# Side-chain changes in a minibinder for a Clostridium DUF4004 protein

The target, a DUF4004 family protein from Clostridium: MDEELISKKELLRVMGISYGQLYRWKRKNIIPEEWFIKKSSFTGQETFFPKKLIIERIAKIMDMKDDLSLDDLAEKFSSNPTSVQLTREEILSNKLINEEILSIYEDTAGAVQNYNFENLLFMLVMEEALVSGNVSLDETAGILKNLKDNYSKFTGKNAELIFIRKLGVGISILLQLDGEIYLEDKAKLVLNLNISKIVEQLKLKLIELDK

The starting minibinder: DNEIRRQLLRLLESYAYRHARRYPTPEVRRLYERFRRLYERAMRQPEIPDREHQRLIRIFRALKRAR

Predicted structure:
């Protein structure tokens, strides 16, 4: 599995933060509750975090907390920021999405005057799928429809997108992955995207725009 | 974990630089210069001692409070 974990003890030490600070951010939804991963161990229950995600989030909090209230921080790190509305021109001038990818998205899903957070997220997922070289444009359209239909069920959750192909037929799967998958004979795992990682990266880019 | 320390310090240096450019006061400049010097020394070491890592975090916090 691609994501490493860090224990709470190590995280507090490395980041130079207190237990109280960490849990205040949890209560304010500045750090997603699903990132607090409980595991049973020999000595009891321990809490772990997705290493790259939690380090980036806390570093950004440390950068911003002296300038913003906790409520302002919570709004900036919202799982689905409702205030995001960008025109095509704003997306391109801020270099959020490659113009060719944006055009393909519009041809597939339809153009709108103002794009919200979810639209931007799906553009980035589509970009990763196409850039991988493992997925066709037609298959990407099917992936986009699956996201459009079902991603709202995963808002604020650790979500992965998996694309599987067997004998020329592709299936996209959107799930909360908490383990490994194994495929039957002649089926191949073609694409495995950590959507939660893409969400966090997009949030950070958008926060930089509001500064 | 030494890689985690390096990852965090790179992020903090980036943010410290931006703060120093936004608030170019003598106090901020002095704190940034101290942070930068210690940062460069820490990043040259094969393993960053915990004491130096924590010191850099403390200087970063003082820098962010200065205007």
């Amino acid at each position: 599995m691609d994501e490493e974990l860090i224990s709470k003890k190590e995280l507090l030490r490395v980041m130079g933060i207190s237990y109280g600070q960490l849990y205040r951010w949890k209560r304010k939804n500045i750090i997603p509750e699903e990132w607090f991963i409980k595991k049973s161990s020999f000595t009891g229950q321990e809490t772990f975090f997705p290493k790259k995600l939690i380090i980036e989030r806390i570093a950004k909090i440390m950068d911003m907390k002296d300038d913003l209230s906790l409520d302002d921080l919570a709004e900036k790190f919202s799982s689905n920021p409702t205030s995001v509305q960008l025109t095509r021109e704003e997306i391109l001038s801020n270099k959020l999405i490659n113009e060719e990818i944006l055009s393909i998205y519009e041809d597939t899903a339809g153009a709108v005057q103002n794009y919200n957070f979810e639209n931007l997220l799906f553009m980035l997922v589509m970009e990763e799928a196409l850039v991988s070289g493992n997925v066709s444009l037609d298959e990407t359209a099917g992936i986009l429809k699956n996201l459009k239909d079902n991603y709202s069920k995963f808002t604020g959750k650790n979500a992965e997108l998996i694309f599987i192909r067997k004998l020329g037929v592709g299936i996209s799967i959107l799930l909360q992955l908490d383990g490994e998958i194994y495929l039957e004979d002649k089926a191949k795992l073609v694409l495995n995207l950590n959507i939660s990682k893409i969400v966090e990266q997009l949030k950070l880019k958008l926060i930089e725009l509001d500064k | 974990d030494n890689e985690i320390r390096r990852q965090l310090l790179r992020l903090l240096e980036s943010y410290a630089y931006r703060h120093a450019r936004r608030y170019p006061t003598p106090e901020v400049r002095r704190l940034y210069e101290r942070f930068r010097r210690l940062y460069e020394r820490a990043m040259r070491q094969p393993e960053i001692p915990d004491r130096e890592h924590q010191r850099l975090i403390r200087i970063f916090r003082a820098l962010k409070r200065a205007r």

The site is mostly helical. The target offers nonpolar side chains at Val14, Met15, Ile55, Ala59 and Met62, among charged residues such as Arg13, Lys60, Asp63, Asp67 and Glu208. The binder meets them mainly with its first and third helices.

All structures and binding outcomes here are computed, not measured. Each variant changes a binder residue in the incumbent, the best design so far, and is compared with it.

## Glutamate in place of Arg18

Should I prioritize glutamate here when choosing binders to make? No; predicted binding falls. Arg18, in the first helix, forms a salt bridge with target Glu208 but lies near target Lys60 and Lys211. Glutamate may be repelled by Glu208, though this variant cannot be placed reliably.

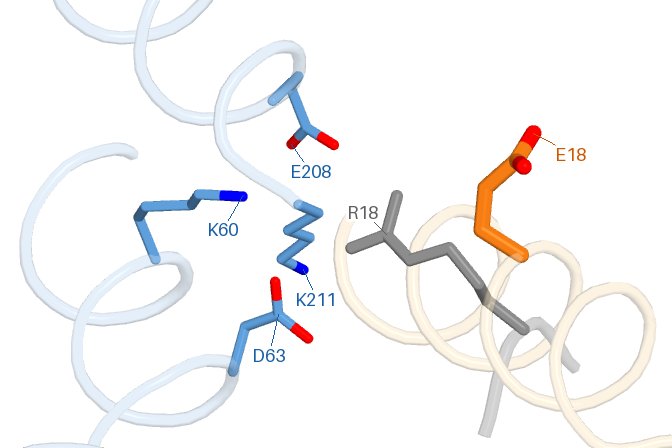
Glutamate (orange) in place of Arg18 (gray), with target Lys60, Glu208 and Lys211 (blue). The close-ups each come from a single predicted structure, whose polar contacts are dashed; the text follows the consensus of the predictions, so the two can differ.

## Asparagine in place of Arg18

How does asparagine look for binding? Promising: predicted binding improves, and this becomes the incumbent. Asn18 makes no lasting contact, while binder Leu11 gains packing against target Glu56. Removing positive charge near the target's lysines may outweigh the lost salt bridge.

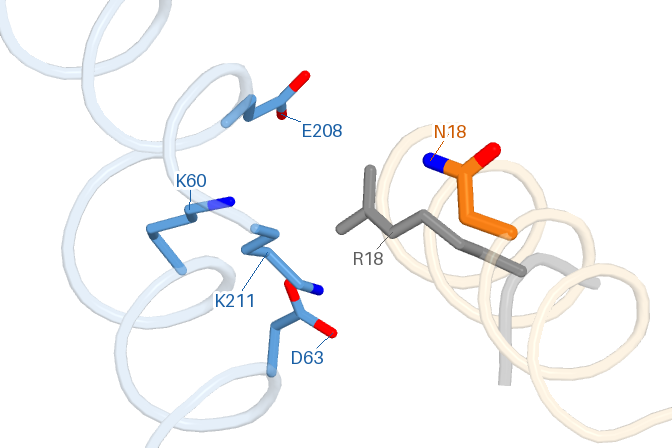
Asparagine in place of Arg18, with target Lys60, Glu208 and Lys211.

## Histidine in place of Asp1

In the model, does this change tighten or loosen the complex? It loosens it greatly. Asp1, at the binder's tip, hydrogen-bonds through its backbone to target Glu10; with histidine, no dependable arrangement emerges. A backbone contact does not explain why the side chain matters.

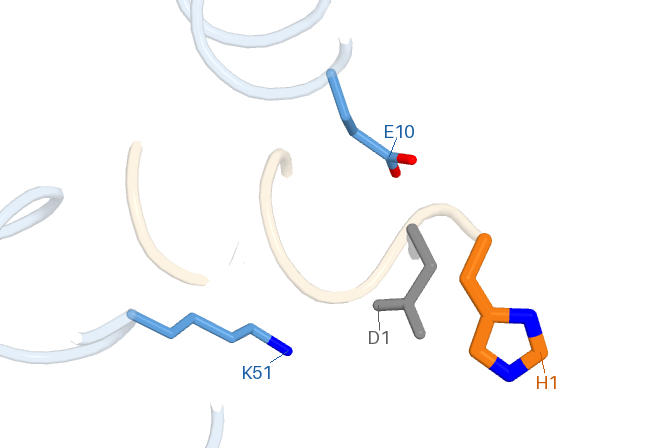
Histidine in place of Asp1, with target Glu10 and Lys51.

## Asparagine in place of Arg67

Is predicted binding worse or better with asparagine at the binder's other end? Worse. Arg67 forms a salt bridge with target Asp67, whereas the shorter, neutral asparagine finds no steady partner. New packing between binder Phe60 and target Asp63 apparently cannot compensate.

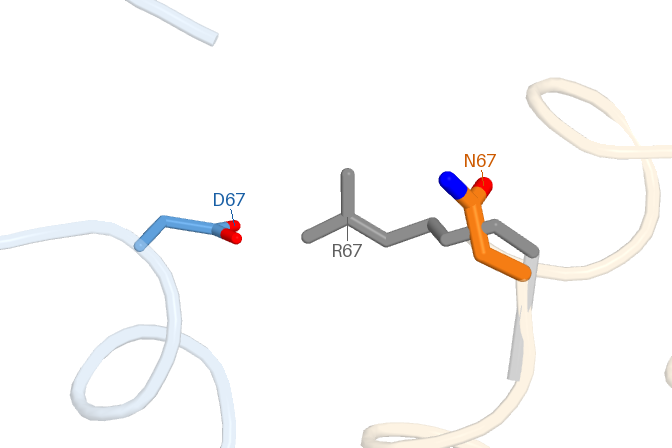
Asparagine in place of Arg67, with target Asp67.

## Histidine in place of Lys64

Is this variant expected to be a stronger binder? No, it is predicted to be far weaker. From the third helix, Lys64 packs against target Asp63, hydrogen-bonds to its backbone and pairs with its charge. Histidine, shorter and mostly uncharged, probably cannot do the same, and the binder's placement becomes uncertain.

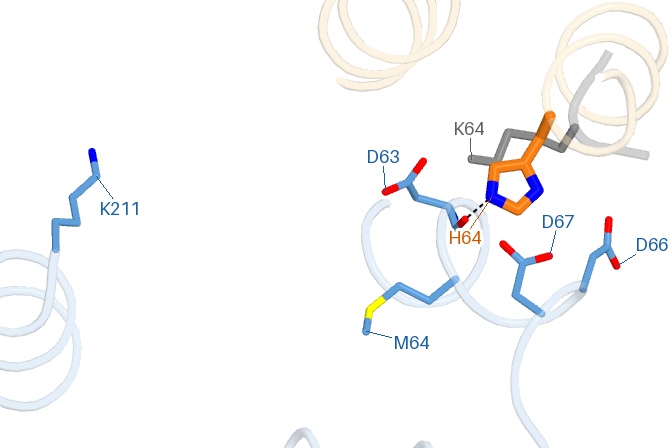
Histidine in place of Lys64, with target Asp63, Asp66 and Asp67.

## Asparagine in place of His53

Is this variant predicted to bind less well than the incumbent? No, comparable binding is expected. Both residues hydrogen-bond from the third helix to the backbone of target Val14, which may explain the tie despite small contact shifts elsewhere. His53 stays.

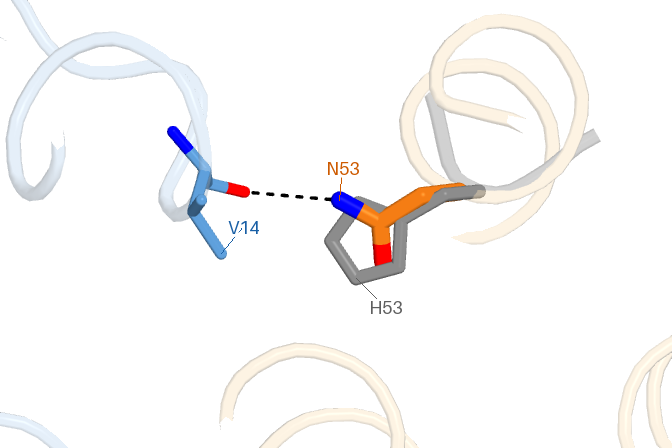
Asparagine in place of His53, with target Val14.

## Lysine in place of Ser14

Should I prioritize lysine at this first-helix position? Yes; predicted binding rises, and the change is kept. Serine has no stable target contact, but the longer, positive lysine reaches target Glu208. That salt bridge probably accounts for the gain, even as binder Leu12 loses contact with target Met62.

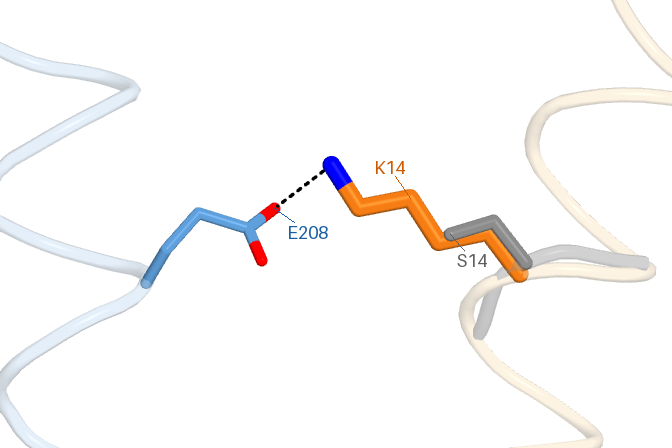
Lysine in place of Ser14, with target Glu208.

## Tyrosine in place of His53

How does tyrosine look for binding? Poor; predicted binding deteriorates sharply. His53 hydrogen-bonds to the backbone of target Val14, while the variant has no reliable docking position. Since asparagine is tolerated, tyrosine may simply be too bulky.

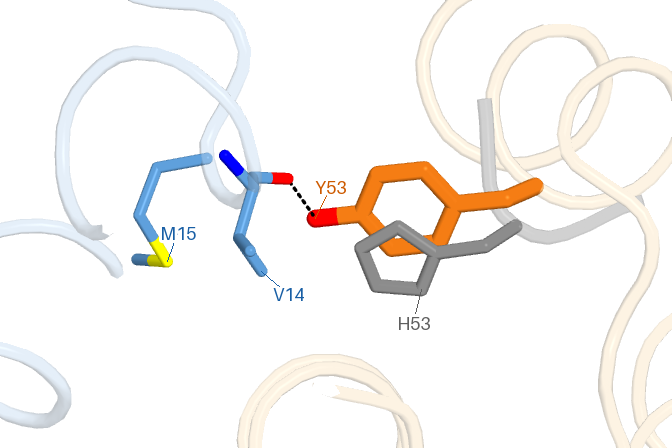
Tyrosine in place of His53, with target Val14 and Met15.

## Histidine in place of Asn18

Does histidine here tighten or loosen the modelled complex? It loosens it, so Asn18 stays. Neither residue touches the target consistently, and the contacts leave the difference unexplained.

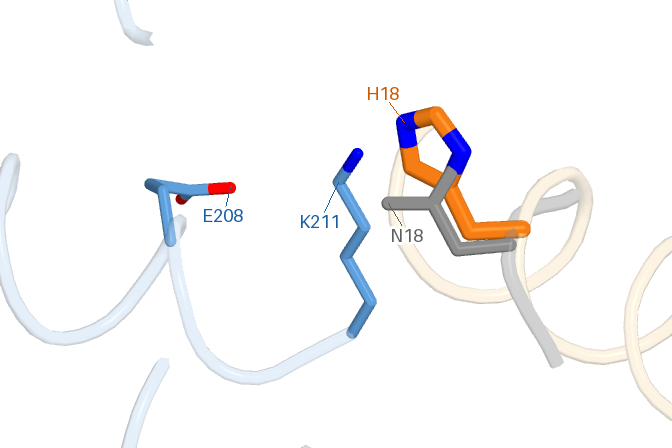
Histidine in place of Asn18, with target Glu208 and Lys211.

## Glutamate in place of Arg5

Is predicted binding worse or better with this charge reversal? Better, and the variant becomes the incumbent. Arg5, in the first helix, lies near the similarly charged target Arg13, with which glutamate forms a salt bridge. Turning repulsion into attraction seems to outweigh placing an acid near target Glu10.

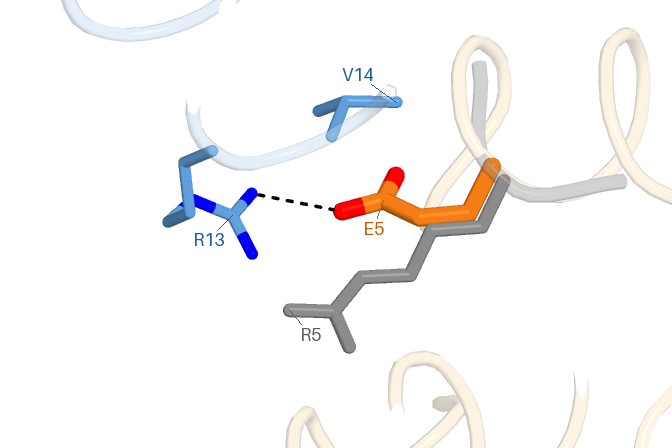
Glutamate in place of Arg5, with target Arg13 and Val14.

## Methionine in place of Phe60

Is the methionine variant expected to be a stronger binder? No, it is predicted to be much weaker. Phe60, in the third helix, rests against target Met62, and without it the complex cannot be modelled with confidence. A flexible chain may be a poor substitute for the broad, rigid ring.

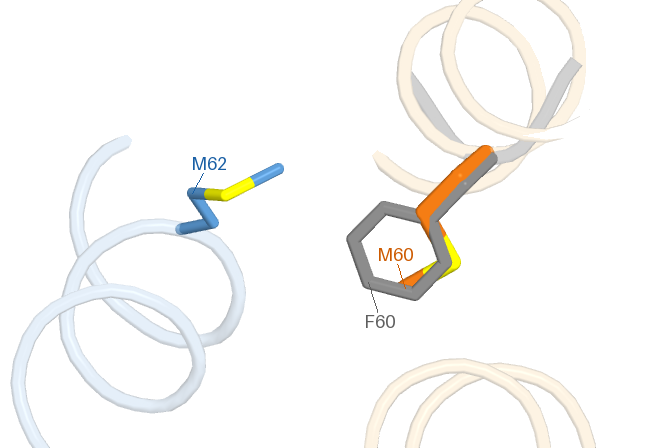
Methionine in place of Phe60, laid onto the incumbent's pose, with target Met62.

## Lysine in place of Arg67

Would one expect this variant to bind less well? No, similar binding is expected. Lysine preserves the salt bridge to target Asp67 that asparagine loses, suggesting that positive charge is what counts. The incumbent keeps Arg67.

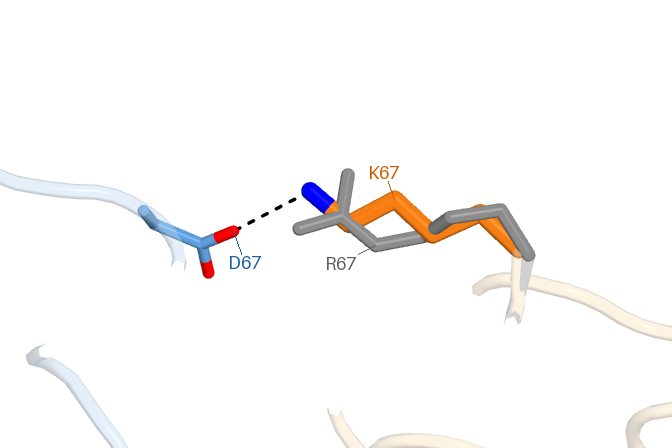
Lysine in place of Arg67, with target Asp67.

## Alanine in place of Ile4

Does alanine here deserve priority? Yes; predicted binding rises, and the change is carried forward. Ile4 touches target Ile6, Val14, Lys51 and Ile55, of which alanine retains only Val14. However, binder Gln7 gains a hydrogen bond to the backbone of target Lys52, and binder Leu8 now meets target Ala59. The smaller side chain may let the first helix settle more snugly.

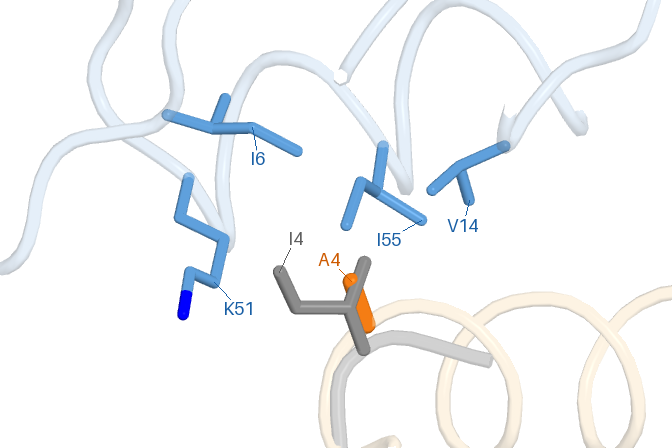
Alanine in place of Ile4, with target Ile6, Val14, Lys51 and Ile55.

## Histidine in place of Tyr15

How does histidine look at this first-helix position? Poor; computed binding drops steeply. Tyrosine lies across target Ala59, Lys60 and Asp63, whereas histidine reaches only Asp63. Binder Lys14 also loses its bridge to target Glu208, so the larger ring may help position its neighbor.

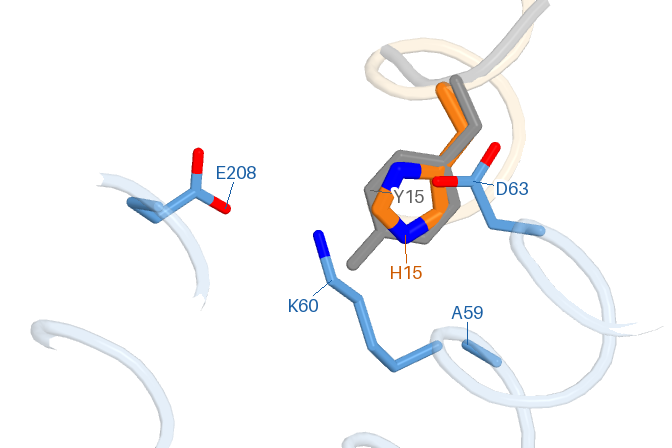
Histidine in place of Tyr15, with target Ala59, Lys60, Asp63 and Glu208.

## Glutamine in place of Tyr15

In the model, does glutamine tighten or loosen the complex? It loosens it. Of tyrosine's packing, only that against target Asp63 survives. Binder Lys14 loses target Glu208, and binder Leu8 loses target Ala59. Glutamine's new hydrogen bond to the Ala59 backbone appears insufficient to repay these losses.

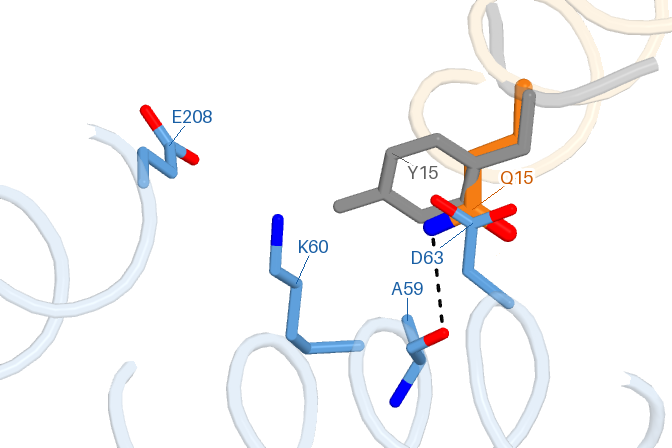
Glutamine in place of Tyr15, with target Ala59, Lys60, Asp63 and Glu208.

## Alanine in place of Lys64

Is predicted binding worse or better with alanine here? Far worse, and no trustworthy bound arrangement is found. Alanine lacks the reach and charge with which lysine engages target Asp63. Together with the histidine result, this suggests that Lys64 is an anchor.

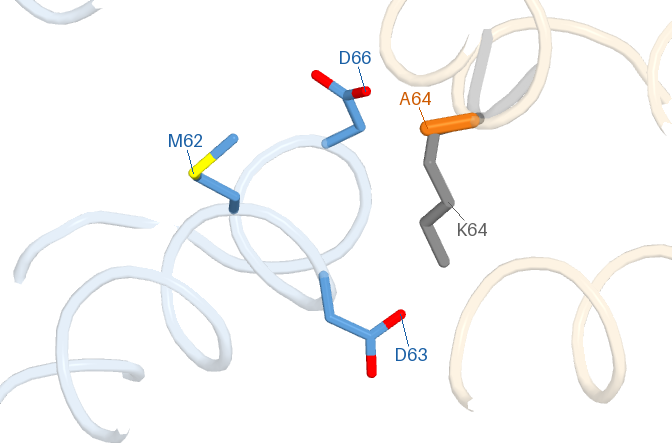
Alanine in place of Lys64, laid onto the incumbent's pose, with target Met62, Asp63 and Asp66.

## Phenylalanine in place of Tyr15

Is the phenylalanine variant expected to be a stronger binder? No, it is predicted to bind about as well. Both rings cover target Ala59, Lys60 and Asp63, so tyrosine's hydroxyl seems dispensable. Tyr15 stays.

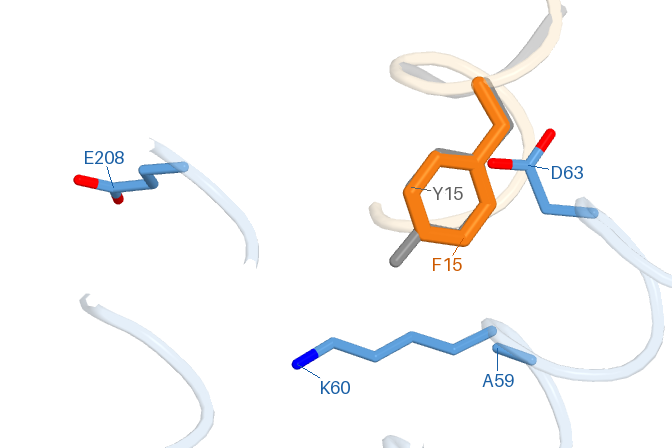
Phenylalanine in place of Tyr15, with target Ala59, Lys60 and Asp63.

## What the predictions favor

The best design overall carries Ala4, Glu5, Lys14 and Asn18: DNEAERQLLRLLEKYAYNHARRYPTPEVRRLYERFRRLYERAMRQPEIPDREHQRLIRIFRALKRAR

It is predicted to bind far better than the start, with a confidently modelled interface.

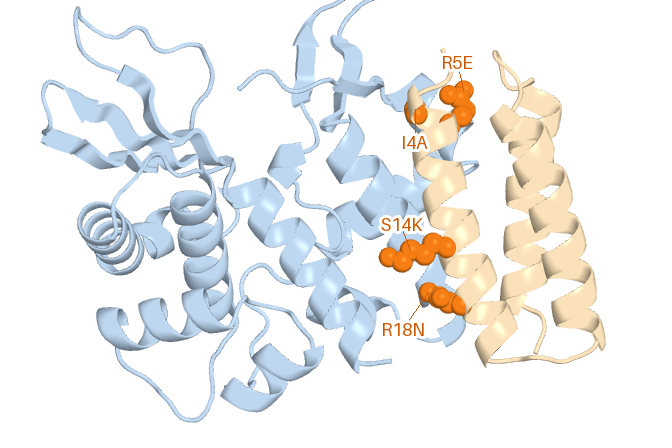
The final complex, with the target pale blue, the binder pale orange and side chains that differ from the start as orange spheres.

The predictions favor a binder with aromatic packing: tyrosine or phenylalanine at position 15 against target Ala59, Lys60 and Asp63, and phenylalanine at 60 against target Met62. They also favor matched charges: lysine at 64 for target Asp63, arginine or lysine at 67 for target Asp67, lysine at 14 for target Glu208, and glutamate at 5 for target Arg13.

Elsewhere on the binder, they prefer small alanine at 4, neutral asparagine at 18, a compact hydrogen-bonding residue at 53, and aspartate over histidine at 1. They argue against tyrosine at 53, glutamate or histidine at 18, giving up the six-membered rings at 15 and 60, and removing the positive charge at 64 or 67.